The binder covers a surface of mouse bis(5'-adenosyl)-triphosphatase where strands, loops and a helix of the HIT domain meet. Aromatic and aliphatic side chains line this surface, interspersed with lysines and arginines.

Target sequence: SFRFGQHLIKPSVVFLKTELSFALVNRKPVVPGHVLVCPLRPVERFRDLHPDEVADLFQVTQRVGTVVEKHFQGTSITFSMQDGPEAGQTVKHVHVHVLPRKAGDFPR

Starting design, a minibinder of 94 residues: EDEVSPDDFFIIVKVLEVDKEERTAKARVETVEKENGKIKEGDILDLDLDDPRVVGIVGSPNREAANYGWNDDLAEYVIVGVDLTVRIRPSDLQ

Structure prediction before any mutation:
Amino acid sequence: SFRFGQHLIKPSVVFLKTELSFALVNRKPVVPGHVLVCPLRPVERFRDLHPDEVADLFQVTQRVGTVVEKHFQGTSITFSMQDGPEAGQTVKHVHVHVLPRKAGDFPR
Amino acid sequence: EDEVSPDDFFIIVKVLEVDKEERTAKARVETVEKENGKIKEGDILDLDLDDPRVVGIVGSPNREAANYGWNDDLAEYVIVGVDLTVRIRPSDLQ
Repeated sequence: SFRFGQHLIKPSVVFLKTELSFALVNRKPVVPGHVLVCPLRPVERFRDLHPDEVADLFQVTQRVGTVVEKHFQGTSITFSMQDGPEAGQTVKHVHVHVLPRKAGDFPR
Repeated sequence: EDEVSPDDFFIIVKVLEVDKEERTAKARVETVEKENGKIKEGDILDLDLDDPRVVGIVGSPNREAANYGWNDDLAEYVIVGVDLTVRIRPSDLQ
């Protein structure tokens, strides 16, 4: 299993793994294609990732983002990280939200 | 046991047909992460919704399927028109 903060994530909900990161579908998607990319180590804050973890996290984010942008016919991508409680972090584990975007997809 | 490997890649498929009693789906490959010579856009796959490589609903035509959670039974939520992520192992290609 994979750890995401306090959650135990079954391998059957992880669609990609590297040496240092994994990707899963978000359970409360904001847009179609909304996925999460996380380091394997359950580190709460971005500043505490090791340099190789940072590099791998964003290489995976790029890989995943390219696929979901293509599939959902997006013309842009939001990459978002809420690092710390005042920034809105609710799961205490670094994670990058990947949201394929197109005109008119969010309410203003 | 099935293990997620760094050698795995993924595809996104569109569900065309669902058999709720058999817990299976027929789906069309829409997007392929890694060019591989065996699985390509347009292919039709027969999916066992209990297979751990059928990972999750990444897109949905309605909110009921979008309520799928990490602990939920995937087969209960899959309907025609959802997009599923499917993990592909190198051994699946040979």

At the start, binder strands lie against target F15 and the helix carrying V67, H71 and F72. A binder loop sets W70 among target F4, H7, I9, L24 and R27, while binder E33 and E41 form salt bridges with target R63 and K70, respectively. Each candidate is made from the best design so far and compared with it. All structures and effects on binding are computed, not measured, and may be mistaken.

## Candidate 1: V55A

Binder V55, on the fourth strand, rests against target S12, V13, V14 and F15. Trimming it to alanine is predicted to stabilize the complex, and the change is carried forward.

A55 still touches target V13 and F15, and its backbone now hydrogen bonds with those of S12 and V13. Binder D72 also gains a backbone hydrogen bond to target K10. The smaller side chain probably lets the two chains fit together more closely.

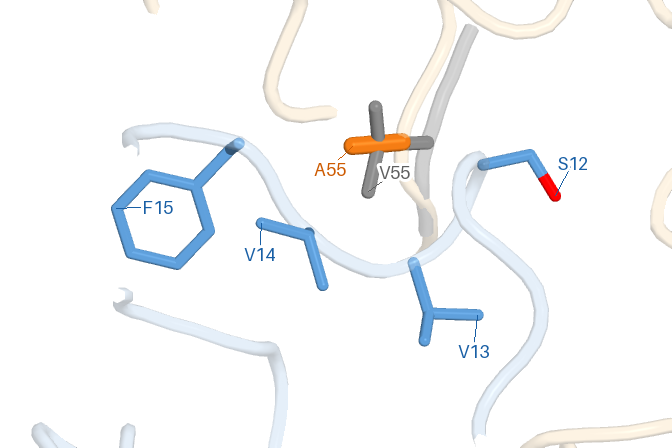
Close-up of V55A, with the old side chain in gray, the new one in orange, and target S12, V13, V14 and F15 in blue. The close-ups each come from a single predicted structure, whose polar contacts are dashed; the text follows the consensus of the predictions, so the two can differ.

## Candidate 2: F10V

On the binder's first strand, F10 reaches into a hydrophobic patch formed by target F15, L16, V64 and V67. Valine here is predicted to destabilize the complex severely, so F10 stays.

The binder can no longer be placed reliably, which leaves no new contacts to interpret. Valine is likely too short to span the gap between the target's strand and helix as the ring does.

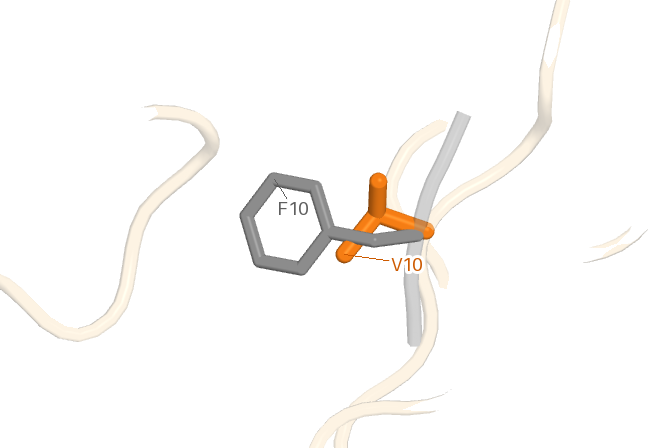
Close-up of F10V, with the previous binder overlaid on the new pose.

## Candidate 3: T85I

Binder T85 sits on the fifth strand, in contact with target F15. The change to isoleucine is predicted to stabilize the complex and joins V55A in the best design so far.

I85 meets the same ring. Elsewhere, binder E33 gains packing with target R63, and binder A55 loses its hydrogen bond to target S12. Isoleucine keeps the beta branching that suits a strand while dropping the hydroxyl, which plausibly makes it a better neighbor for phenylalanine.

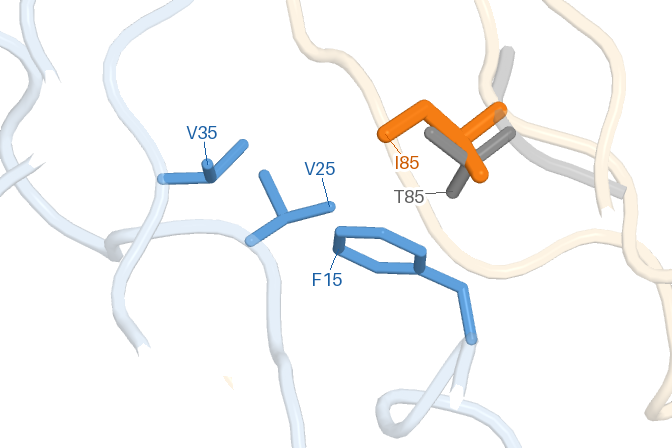
T85I beside target F15, V25 and V35.

## Candidate 4: V4W/I12R/D83F

In the binder's opening loop, V4 touches target F2, V14 and K17. Binder I12, on the first strand, contacts target V67 and H71, while binder D83, on the fifth, hydrogen bonds to H71 and lies against F72. Together, the three changes are predicted to destabilize the complex greatly, and none is kept.

No dependable binding geometry emerges. Crowding by tryptophan, a charge in a hydrophobic contact and the loss of a hydrogen bond could each contribute, but this candidate cannot separate them.

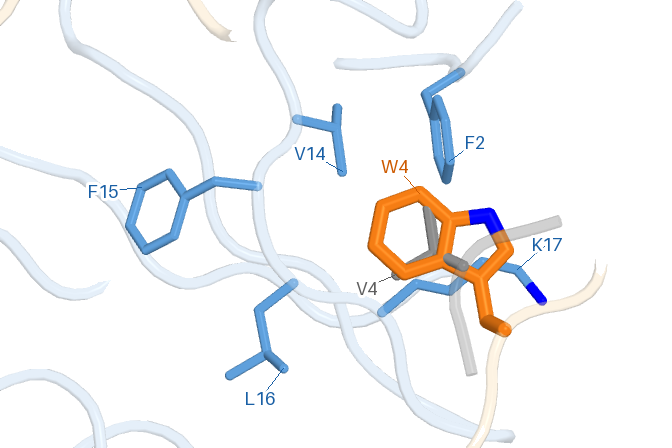
V4W with target F2, V14, F15, L16 and K17, the previous binder overlaid on the new pose.

## Candidate 5: P6D

Binder P6, a loop residue, only grazes target K17. With aspartate in its place, predicted stability is essentially unchanged, and proline remains.

D6 forms a salt bridge with target K17 and touches T18, but it also lies near the negative charge of E19. The attraction and repulsion may roughly cancel.

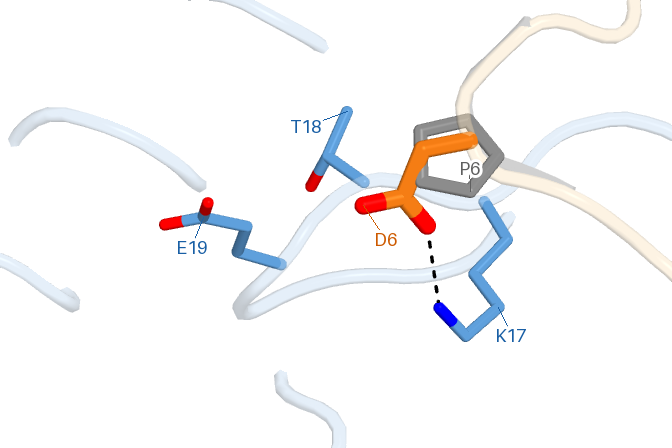
P6D next to target K17, T18 and E19.

## Candidate 6: V58N

On the fourth strand, binder V58 contacts target G33 and F72, and its backbone hydrogen bonds with that of G33. Asparagine is predicted neither to stabilize nor to destabilize the complex appreciably, so it is not adopted.

The binder shifts, with N58 touching target P32 and F72 and hydrogen bonding to the G33 backbone. Binder I57 gains target V25 and V35, while binder W70 loses target F4 and binder A55 loses target V13. One set of contacts seems to be traded for another of similar worth.

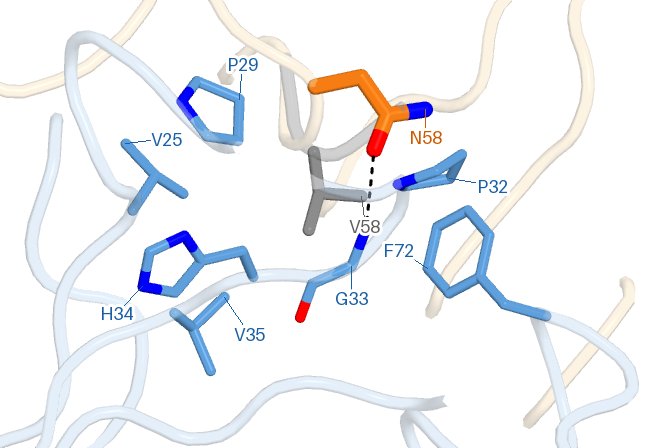
V58N among target V25, P29, P32, G33, H34, V35 and F72.

## Candidate 7: A55V

Binder A55, which now touches target V13, returns to valine in the presence of I85. The reversal is predicted to destabilize the complex, and alanine is retained.

V55 contacts target V13, V14 and F15, so it touches more of the target yet fares worse. Its branched side chain may hold the partners in a less favorable fit, a reminder that added contact need not help.

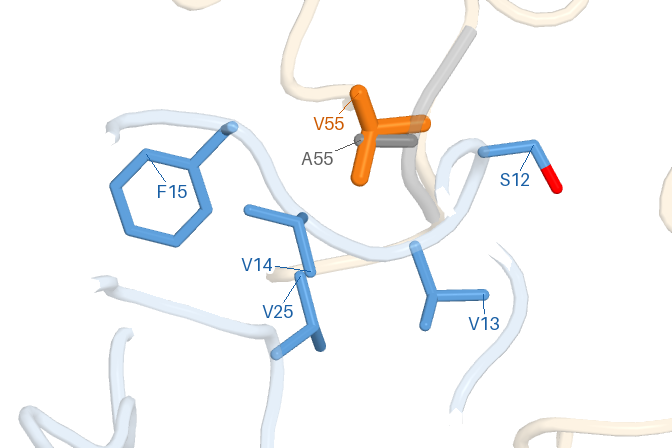
A55V with target S12, V13, V14, F15 and V25.

## Candidate 8: E41W

From a binder loop, E41 makes a salt bridge with target K70. Tryptophan leaves the predicted stability about where it was, and the change is set aside.

W41 finds no lasting contact with the target. The lost salt bridge may be worth little, as is common for pairs exposed to water, although new contacts elsewhere, such as binder P52 with target S12, could also compensate.

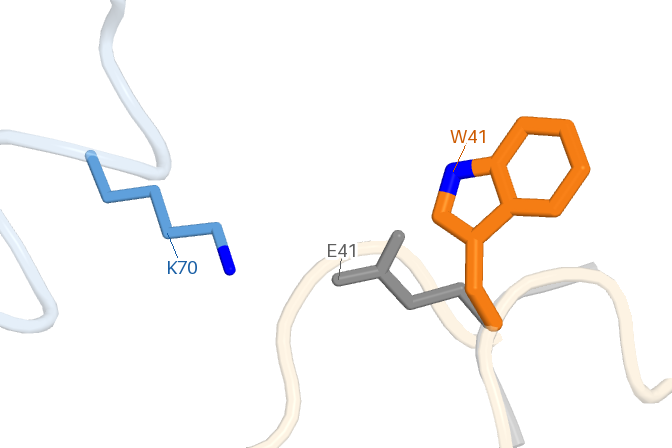
E41W near target K70.

## Candidate 9: E30V/G59A/N67T

Binder E30, on the second strand, lies against target H71. Binder G59, on the fourth, brushes target P32 and F72, and binder N67, in a loop, just reaches target R27. The combination is predicted to stabilize the complex slightly, and all three changes are carried forward.

V30 keeps the contact with target H71, A59 settles against target P32 and F72, and T67 meets target K28. A little more nonpolar packing could explain the gain, but no single change can be credited.

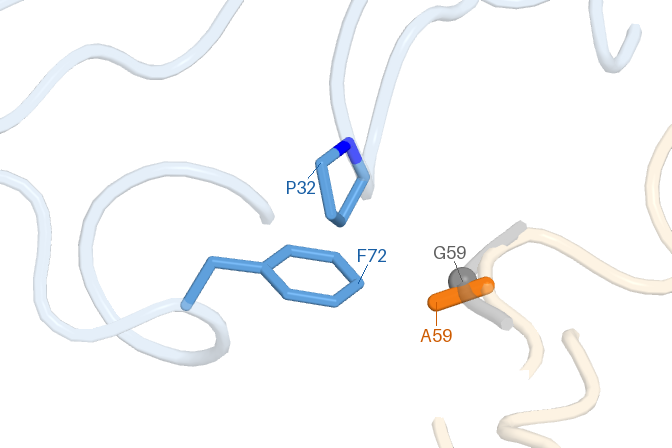
G59A beside target P32 and F72.

## Candidate 10: T67E

Binder T67 rests on target K28. Glutamate makes no clear difference to predicted stability, so threonine stays.

E67 only skims target R27, K28 and P29, forming no salt bridge despite the positive charges nearby. This suggests that the contact made by T67 contributes little.

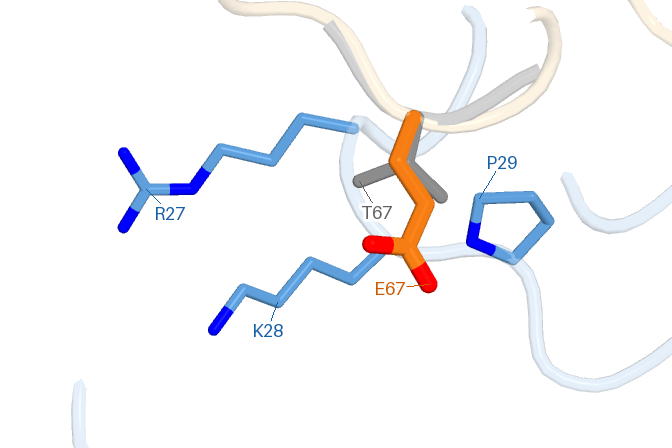
T67E with target R27, K28 and P29.

## Candidate 11: A55V/R63E/A66G

In the best design so far, binder A55 touches target F15. Two binder loop residues make only glancing contact, R63 with target P29 and V30, and A66 with target R27 and P29. This set of changes is predicted to destabilize the complex and is dropped.

V55 again contacts target V13, V14 and F15, while E63 has no persistent partner and G66 remains at the fringe. Binder D72 loses its hydrogen bond to target K10. Valine is a likely contributor, since it is unfavorable alone in candidate 7, but the loop changes may matter too.

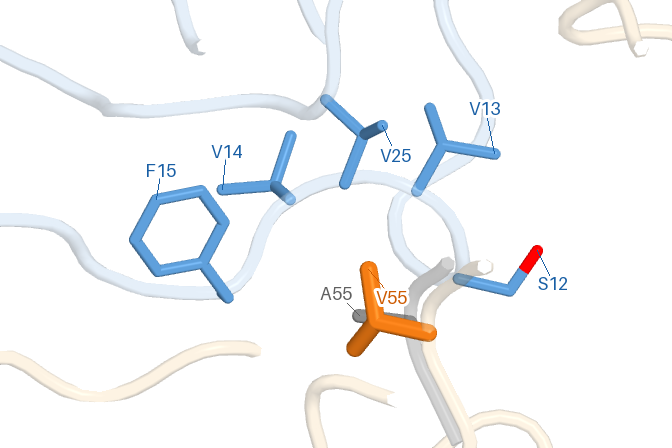
A55V alongside target S12, V13, V14, F15 and V25.

## Candidate 12: I12H

Binder I12 extends from the first strand to target H71. Histidine is predicted to destabilize the complex sharply, and isoleucine is kept.

H12 touches target V68 and H71, while several outlying contacts disappear, including binder V4 with target P11. The contacts alone do not explain so large an effect. Burying a polar ring against the helix without a hydrogen bond partner may be costly, and the arginine in candidate 4 could face a similar penalty.

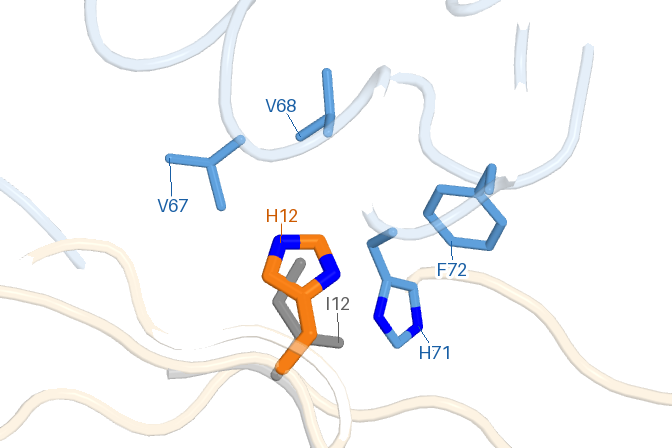
I12H against target V67, V68, H71 and F72.

## Candidate 13: T31K/N71E/I85F

Binder T31, on the second strand, hydrogen bonds to target H71. Binder N71, in a loop, lightly touches target L8 and K10, and binder I85 sits against target F15. The prediction for the three changes is a strongly destabilized complex, so all are discarded.

The binder's position is too uncertain to assign contacts. Lysine may disrupt the hydrogen bond to H71, and phenylalanine may be too bulky beside F15, but neither is tested alone.

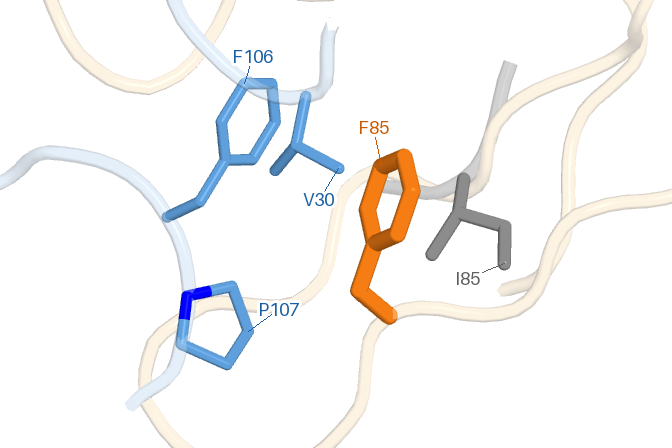
I85F with target V30, F106 and P107, the previous binder overlaid on the new pose.

## Candidate 14: F10W

Binder F10 now nestles among target F15, L16 and V67. Enlarging it to tryptophan is predicted to destabilize the complex slightly, and phenylalanine remains.

W10 keeps target F15 and V67 and reaches V64 and V68, but loses L16. Taken with F10V, this suggests that the patch needs a large hydrophobic side chain and tolerates extra bulk much better than too little.

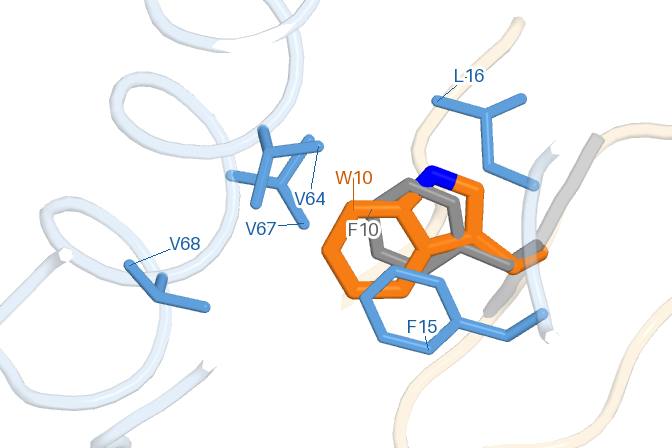
F10W among target F15, L16, V64, V67 and V68.

## The resulting design

The overall best is candidate 9, which carries E30V/V55A/G59A/N67T/T85I. Relative to the start, these changes are predicted to stabilize the complex greatly.

Final sequence: EDEVSPDDFFIIVKVLEVDKEERTAKARVVTVEKENGKIKEGDILDLDLDDPRVAGIVASPNREAATYGWNDDLAEYVIVGVDLIVRIRPSDLQ

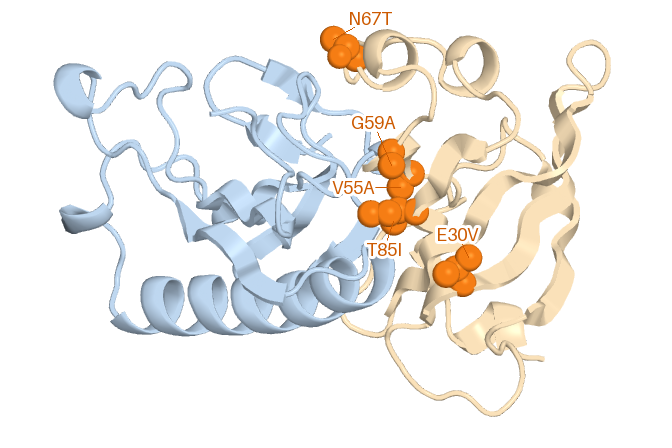
The whole final complex, with the target in pale blue, the binder in pale orange and the side chains that differ from the start as orange spheres.

## What this target wants from a binder

The predictions favor closely fitted nonpolar side chains around target F15: phenylalanine at binder position 10, a small alanine at 55 and isoleucine at 85. Around target H71, they favor hydrophobic I12 on the binder, accompanied by hydrogen bonds from T31 and D83, though these two are changed only in combinations. Binder V30, A59 and T67 help slightly as a group. Binder W70 makes broad contact in the modelled complex, but its importance is untested.

The predictions argue against shrinking binder F10 to valine, putting a polar residue such as histidine at 12, or restoring valine at 55, and more mildly against tryptophan at 10. Adding or removing a negative charge at binder loop positions 6, 41 and 67 makes little predicted difference, so the size and polarity of the side chains facing target F15 and H71 deserve attention first.